# Fitting a helical minibinder to a bacterial methyltransferase domain protein

The site on this bacterial methyltransferase domain-containing protein poses a mixed chemical problem. Leucine, isoleucine, proline and tyrosine side chains offer a nonpolar surface, but they lie among lysines, arginine, glutamate and asparagine. A binder has to cover the first group without stranding the polar atoms of the second.

Target sequence: MKEKIMDAWTEKWNTKFSTEEYAYGKTPNLYLAEKLENLPVGKILCGAEGEGRNAVYAAKKGWEVAAFDISEEGRKKAMRLAKENQVEIDYKNGLLPTLGYKPQRFDAIALIYAHFPKNIRETYHKLLDTYLKSGGYIILEAFRVGHEAYQKVNPNVGGPQQKDFLLSDKELKETFSNYEIIELLETETMLNEGDGHIGKGGVVRFLGKKM

Starting binder sequence: GEDDEDEEKKKKIMELLLEFLLKYIKKIAKEIEEYKEDNDEDEDDEDYEDFIEEKLERLLITLLAILNIIVAMIDDGDNEDEIEEAAERFVDFV

Structure prediction before any mutation:
Amino acid sequence: MKEKIMDAWTEKWNTKFSTEEYAYGKTPNLYLAEKLENLPVGKILCGAEGEGRNAVYAAKKGWEVAAFDISEEGRKKAMRLAKENQVEIDYKNGLLPTLGYKPQRFDAIALIYAHFPKNIRETYHKLLDTYLKSGGYIILEAFRVGHEAYQKVNPNVGGPQQKDFLLSDKELKETFSNYEIIELLETETMLNEGDGHIGKGGVVRFLGKKM
Amino acid sequence: GEDDEDEEKKKKIMELLLEFLLKYIKKIAKEIEEYKEDNDEDEDDEDYEDFIEEKLERLLITLLAILNIIVAMIDDGDNEDEIEEAAERFVDFV
């Protein structure tokens, strides 16, 4: 068995998160923070949460928080951040379908720069859909198709090295066709999220309500 | 009565998931065979190995997702309608 797209994906993120400094900082993504302000508090699942900045923010706002990531190093840092902020989060490490989540348990799902490998991404998104209650929300911000032009100008903006990790509004519409689209926007934004996301980047934003 | 309806609903969901799984396995096997025929110079080359690994990973993740839904159905009898909806939506988009 080859050491392999998933092993390389795990190794990359464990390496990225192995330092003491928080690669993406300790404060929430601004799009997510804005959208959570307008939603009734409930149970939220934070996907590919990494170092925990968004999960900890949601917990401080009163949400019951679950999170997952492929990186155990990310999980360790997230739990430390939660302890520092005197909040609790339920953070699991591993492949999404193995983590024991059940259909229709969450009021919201946050996918903030949650870039999954191309060969499993559709399955991951569809499985996440099954965990969300009818009437629940997906809140997503990610690097879009076309972001590579911004990386050429400034590699410090971050984002996937491989173009097939980038998302488009078309793919999101197709995957989440069972949603009322409240917002779907391809745009550019100025990022300042730790050392890992600095500068102008191409992003897609999605806020959908599951029908 | 209601117990019979519940069992029939679970049986229907299991048949849906099994039928999907068998169709999906055949689809992946066919894609591998077609790639092999189109590129049958060197089965040990790196491009062929990468193709096979990507397909097997996709198959593995899909199987695990189906098992996640099945386990929920077995463990959580109080939410049969939500689980049925999830299963139906999953097979429509995978």

The 94-residue minibinder meets the site with its second and third helices. Each design adds substitutions to the running best, initially the starting binder, and is compared with it. All structures and binding changes here are computational predictions, not observations.

1. E54D shortens an acidic side chain on helix 2 that packs against target I5, at a position with a backbone hydrogen bond to target N119. Carrying E54D, the binder forms a predicted interaction that roughly matches that of the running best. D54 leaves I5 but adds packing and another hydrogen bond with N119, apparently an even trade. The substitution is not kept.

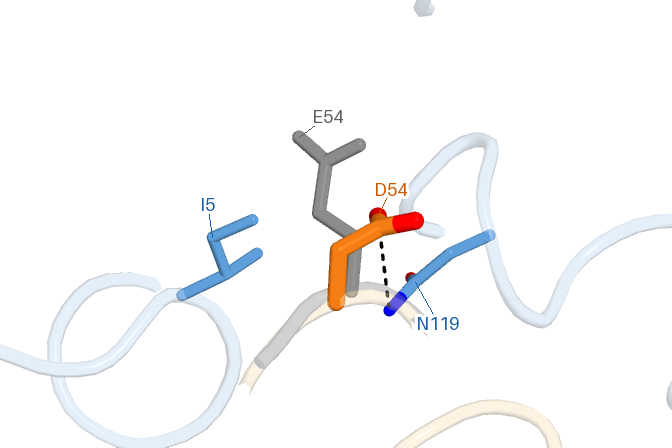
E54D near target I5 and N119, with the old side chain gray, the new one orange and target residues blue. Here and below, any dashes link polar atoms that lie close in one sampled model; the text follows the consensus of the predictions, so the two can differ.

2. E49Q, R58E and N68H all lie on helix 2. E49 has no steady contact, R58 rests against target N119, and N68 hydrogen-bonds to target Y131 and the Y101 backbone. As a result of these substitutions, predicted affinity decreases sharply. No reliable pose emerges. Histidine may miss the amide's hydrogen-bond geometry, and E58 may repel target E122, but the effects cannot be separated.

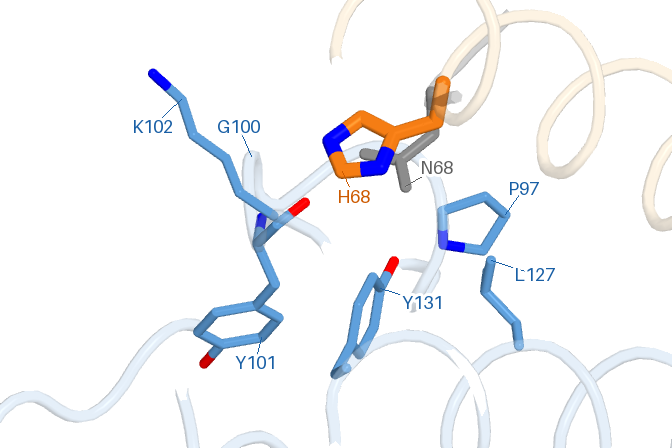
N68H, overlaid on the earlier pose, near target P97, Y101 and Y131.

3. F93Y adds a hydroxyl to a helix 3 ring that lies against target K126. When it is introduced into the running best, modelled binding is essentially unchanged. Y93 keeps K126 and also reaches target E122, so the hydroxyl seems to fit without adding much. F93 stays.

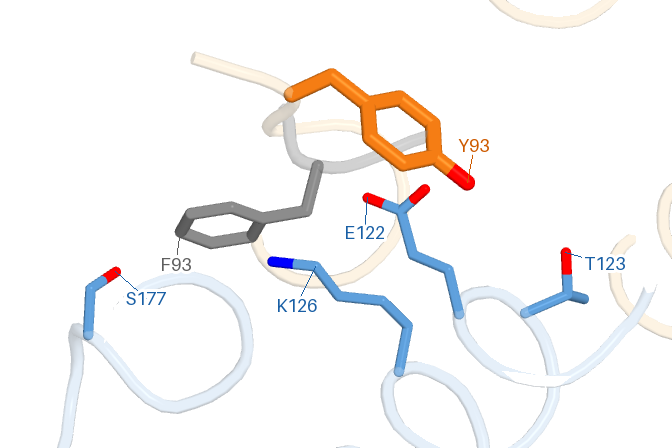
F93Y near target E122 and K126.

4. I61V, L64R and R89H come together. I61 nestles among target M6, L95, I120, T123 and Y124, and L64 covers target P97. On helix 3, R89 hydrogen-bonds to target N178, close to the like-charged K210. The trio seems to hurt predicted binding badly, leaving the binder's placement uncertain. Putting arginine's charge against a nonpolar proline ring is a plausible cause, though it is not isolated.

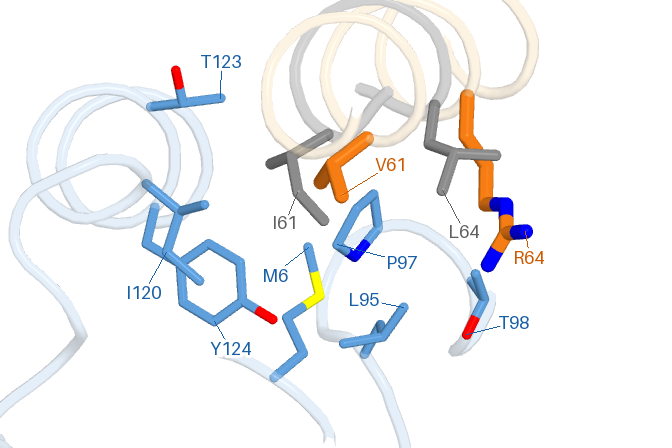
I61V and L64R, overlaid on the earlier pose, near target L95, P97 and I120.

5. N68G, D76S and E85Q alter polar contacts: N68's hydrogen bonds to target Y101 and Y131, D76's salt bridge to target R105, and E85's hydrogen bond to target Q104. This variant is predicted to engage the target less strongly than the running best. G68 and Q85 have no lasting partners, while S76 manages a hydrogen bond to R105. The thinner polar network probably accounts for the loss, and glycine may also loosen the helix.

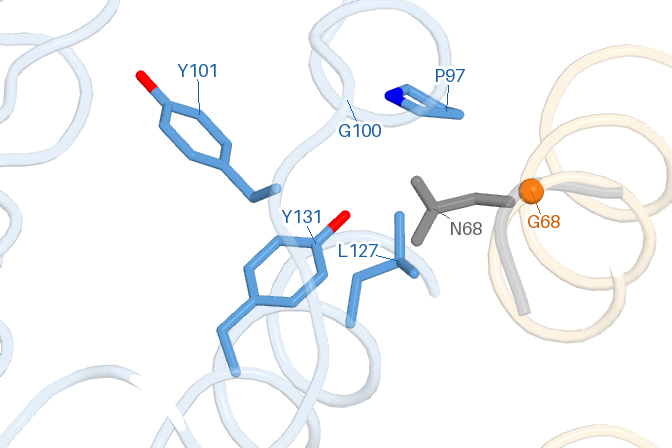
N68G near target Y101 and Y131.

6. E54Q, E57N and A65Y change helix 2. E54 contacts target I5 and N119, E57 hydrogen-bonds to N119 and the target backbone at I5 and M6, and A65 sits against target L127. With these included, the binder is expected to underperform the running best by a wide margin. Its pose is unresolved. Tyrosine may be too bulky for alanine's space, and the shorter N57 may fall short of its partners.

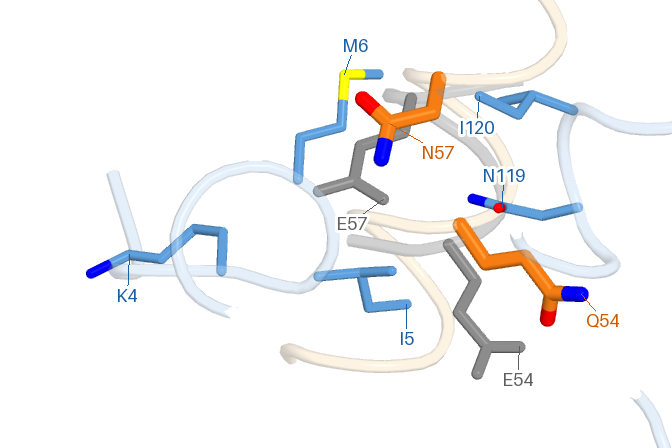
E57N and E54Q, overlaid on the earlier pose, near target I5, M6 and N119.

7. N79T changes a binder loop residue that only grazes target R105. Carrying N79T, the binder forms a stronger predicted interaction and becomes the running best. T79 has no steady contact itself. Elsewhere, binder R58 pairs with target E122, binder I69 meets target L127, and binder A72 moves from target P103 to K102, while helix 3 releases target Q104. The loop may let the helices settle differently, but no direct contact explains the gain.

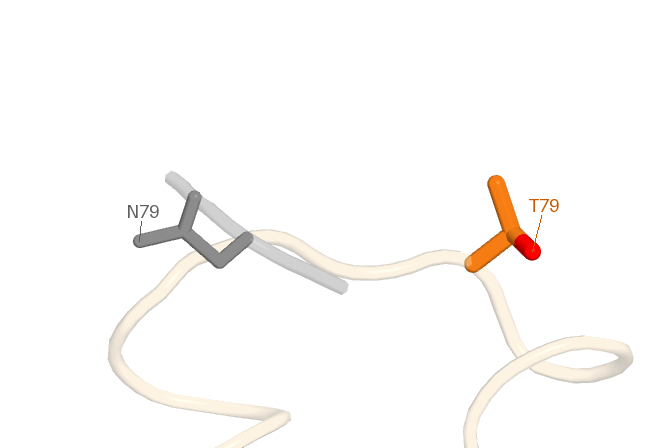
N79T, with the old binder overlaid on the new pose and no target residue close enough to draw.

8. I61Y, A72E and D76Q are made on the N79T binder. I61 fills the hollow around target L95, I120 and Y124, A72 touches target K102, and D76 forms salt bridges with K102 and target R105. As a result of the set, computed affinity falls steeply, and no convincing complex forms. Tyrosine could overfill the hollow, and glutamine gives up the charge that pairs with those basic residues.

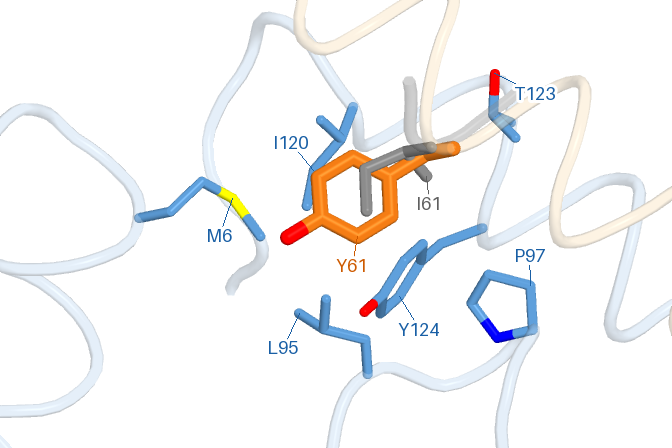
I61Y, overlaid on the earlier pose, near target L95, I120 and Y124.

9. E49D, L64F and F90L are conservative on paper. E49 has no regular partner, L64 lies on target P97, and F90 packs from helix 3 against target K126 and L127. When they are introduced, predicted binding is greatly weakened. With no trustworthy pose, the cause is unclear, but preserving hydrophobicity may not suffice where shape matters.

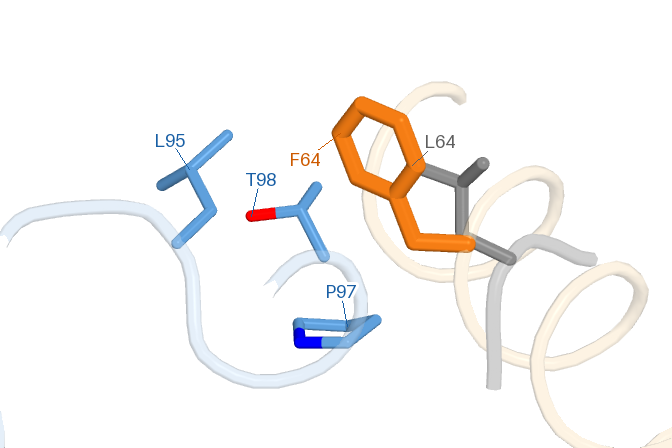
L64F near target L95, P97 and T98.

10. E49I, E54D and A65L replace the uninvolved E49, the E54 that touches target I5 and N119, and the A65 facing target L127. The combination seems to hurt modelled binding severely, and the binder finds no clear position. E54D alone is neutral in design 1, so suspicion falls on the others, especially the added bulk at position 65.

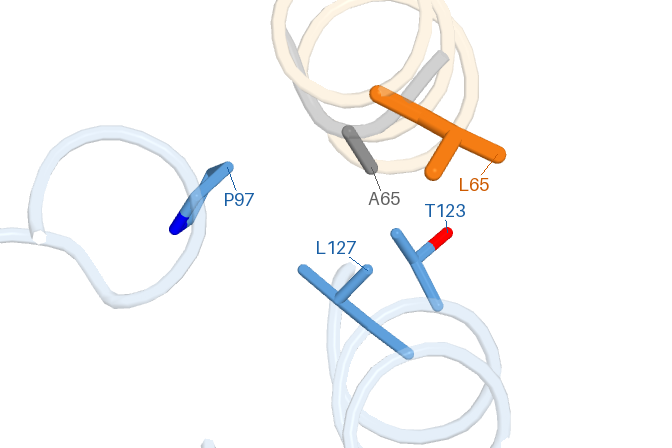
A65L, overlaid on the earlier pose, near target P97, T123 and L127.

11. E53P, R58P and I61N affect E53's packing on target K4, R58's salt bridge to target E122, and I61's contacts in the target hollow. This variant is predicted to engage the target far less strongly, with no dependable pose. Proline lacks the backbone NH that a helix needs, so the substitutions probably distort helix 2, while asparagine brings polar atoms into a largely nonpolar pocket.

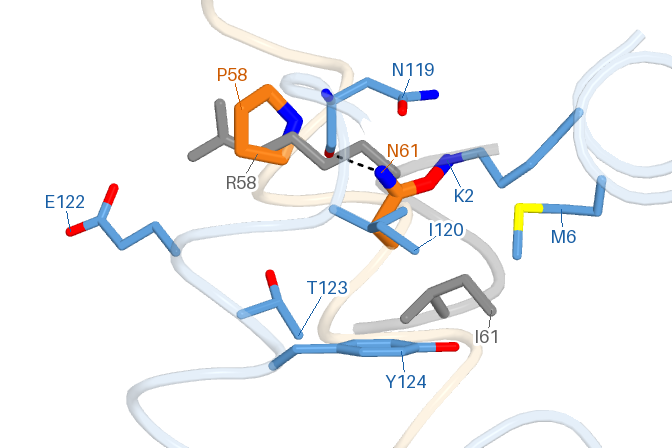
I61N and R58P near target I120, E122 and Y124.

12. I69E puts a charge on a helix 2 residue that packs against target L127. As long as I69E is included, the binder is expected to fall far behind the running best. E69 still touches L127 and hydrogen-bonds to target T130, but the bond from binder T62 to target T123 disappears, as do the R58 salt bridge and N68's packing on target Y131. A new hydrogen bond probably cannot repay the cost of stripping water from a carboxylate beside leucine.

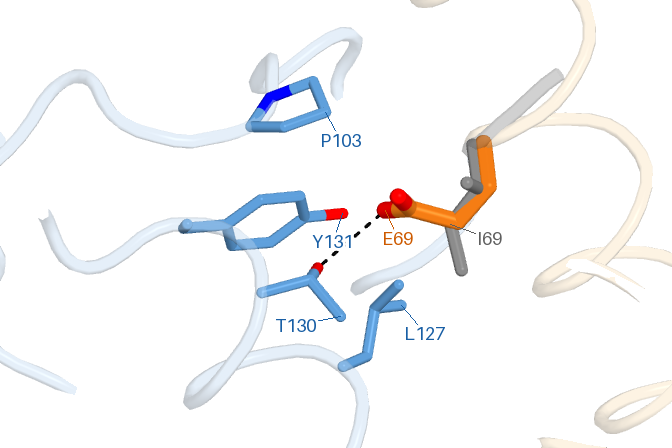
I69E near target L127, T130 and Y131.

13. I61F, T62S and N68H change the occupant of the target hollow, the threonine bonded to target T123, and the asparagine bonded to target Y101 and Y131. Carrying them, the binder forms a much weaker predicted interaction, of uncertain geometry. The result echoes the aromatic ring at position 61 in design 8 and the histidine in design 2, although neither is tested alone.

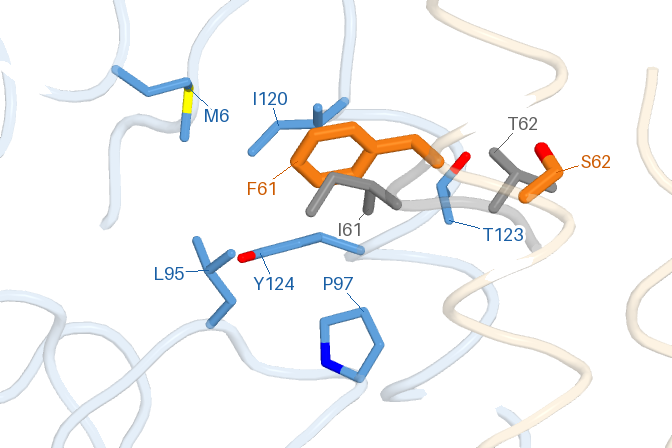
I61F and T62S near target I120, T123 and Y124.

14. A65M lengthens the small side chain facing target L127. As a result of A65M, predicted affinity decreases drastically, and no credible pose remains. This substitution stands alone, which makes it informative. If even flexible methionine does not fit, helix 2 probably lies too close to the target here for a large side chain, consistent with A65Y and A65L.

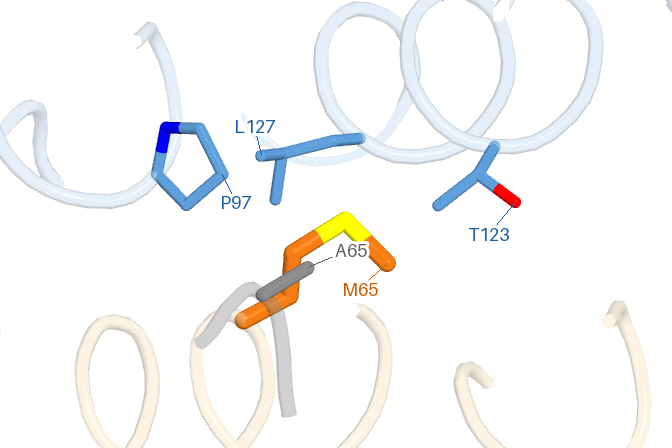
A65M near target P97, T123 and L127.

15. D76W replaces the aspartate paired with target K102 and R105. When it is introduced, computed binding is weakened. W76 finds no steady partner, and binder R58 and T62 also lose their polar contacts. This basic patch seems to prefer an acid to a large ring, which agrees with the designs containing D76S and D76Q.

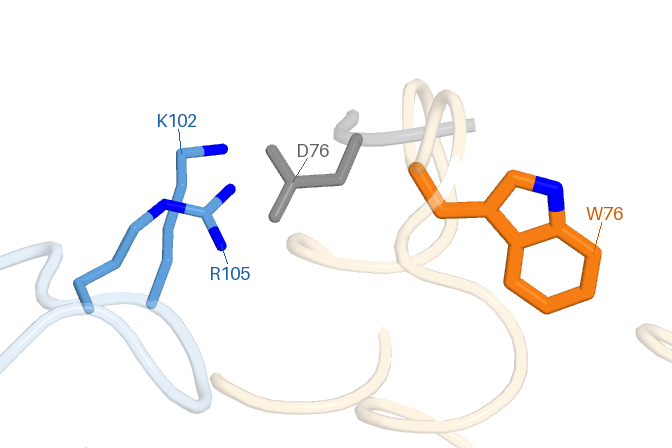
D76W near target K102 and R105.

16. E54D, I74V and F93S come together. E54 contacts target I5 and N119, I74 has no steady target contact, and F93 now lies against target E122, K126 and T175. The set seems to help predicted binding, and all of it passes into the new running best. D54 keeps N119 and gains a salt bridge to target K2, S93 touches only K126, and binder E53 leaves target K4. The salt bridge may contribute, but E54D alone is neutral in design 1, so no single substitution earns the credit.

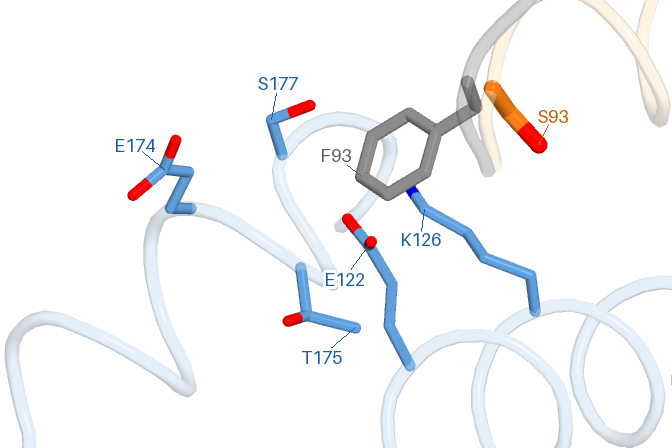
F93S near target E122, K126 and T175.

17. E53D, D54Q and I61V modify E53, which only brushes target K2; D54, which pairs with K2; and I61 in the target hollow. This variant is predicted to engage the target about as strongly as the running best, and is not kept. Q54 loses the K2 salt bridge, while D53 forms one with target K4, perhaps compensating. V61 packs against target M6, P97, I120 and Y124. Valine is thus tolerated here, which points toward L64R or R89H in design 4.

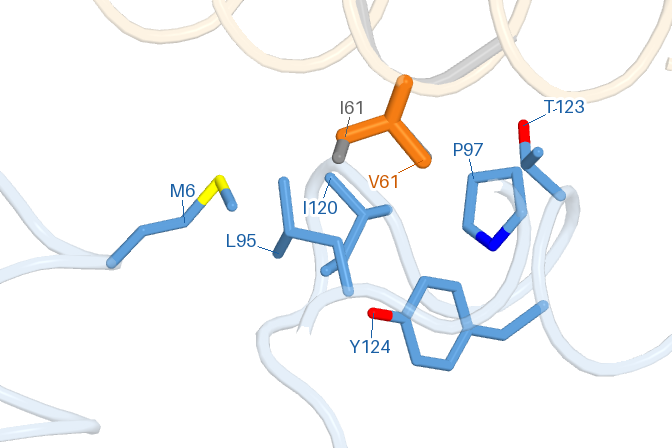
I61V near target M6, P97, I120 and Y124.

18. R58K swaps the basic residue that packs on target N119 and pairs with target E122. With R58K included, the binder is expected to track the running best closely. K58 only skims that surface, suggesting that the salt bridge contributes little. R58 stays.

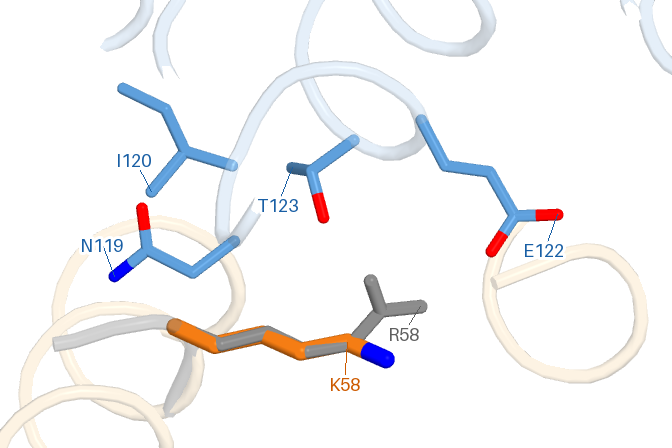
R58K near target N119 and E122.

The best binder overall is design 16, carrying E54D, I74V, N79T and F93S. It is predicted to bind far better than the starting design, with a confidently modelled interface.

Final binder sequence: GEDDEDEEKKKKIMELLLEFLLKYIKKIAKEIEEYKEDNDEDEDDEDYEDFIEDKLERLLITLLAILNIIVAMVDDGDTEDEIEEAAERFVDSV

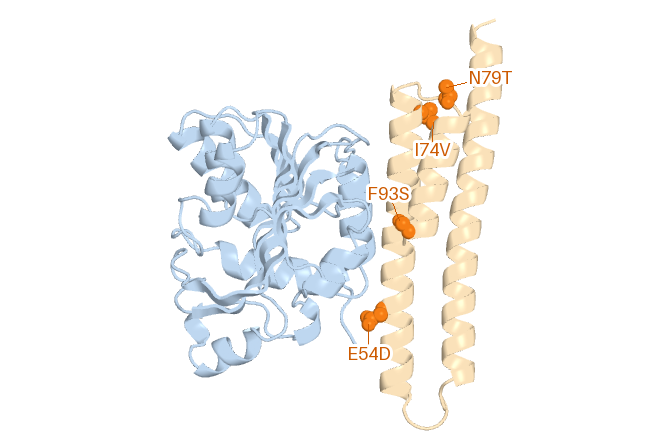
The final complex, with the target pale blue, the binder pale orange and side chains that differ from the start as orange spheres.

The predictions favor a closely fitted helix 2 with a nonpolar center. Single substitutions give the clearest guidance: keep binder position 65 small and position 69 hydrophobic against target L127, and keep an acid at 76 for target K102 and R105. Combined substitutions suggest, less firmly, isoleucine or valine at 61 for the hollow around target I120 and Y124, leucine at 64 over target P97, and asparagine at 68 for target Y101 and Y131. The best model also retains binder E57 against target I5 and N119, T62 against target T123, and F90 against target K126 and L127.

The edges appear more forgiving. Binder positions 53 and 54 can offer an acid to the target's N-terminal lysines, 58 accepts arginine or lysine, and 93 needs no aromatic ring. Away from direct contact, the models favor threonine at loop position 79. They argue against bulk at 65, charge at 69 and loss of the acid at 76, and probably also against rings at 61 or 64 and prolines within helix 2.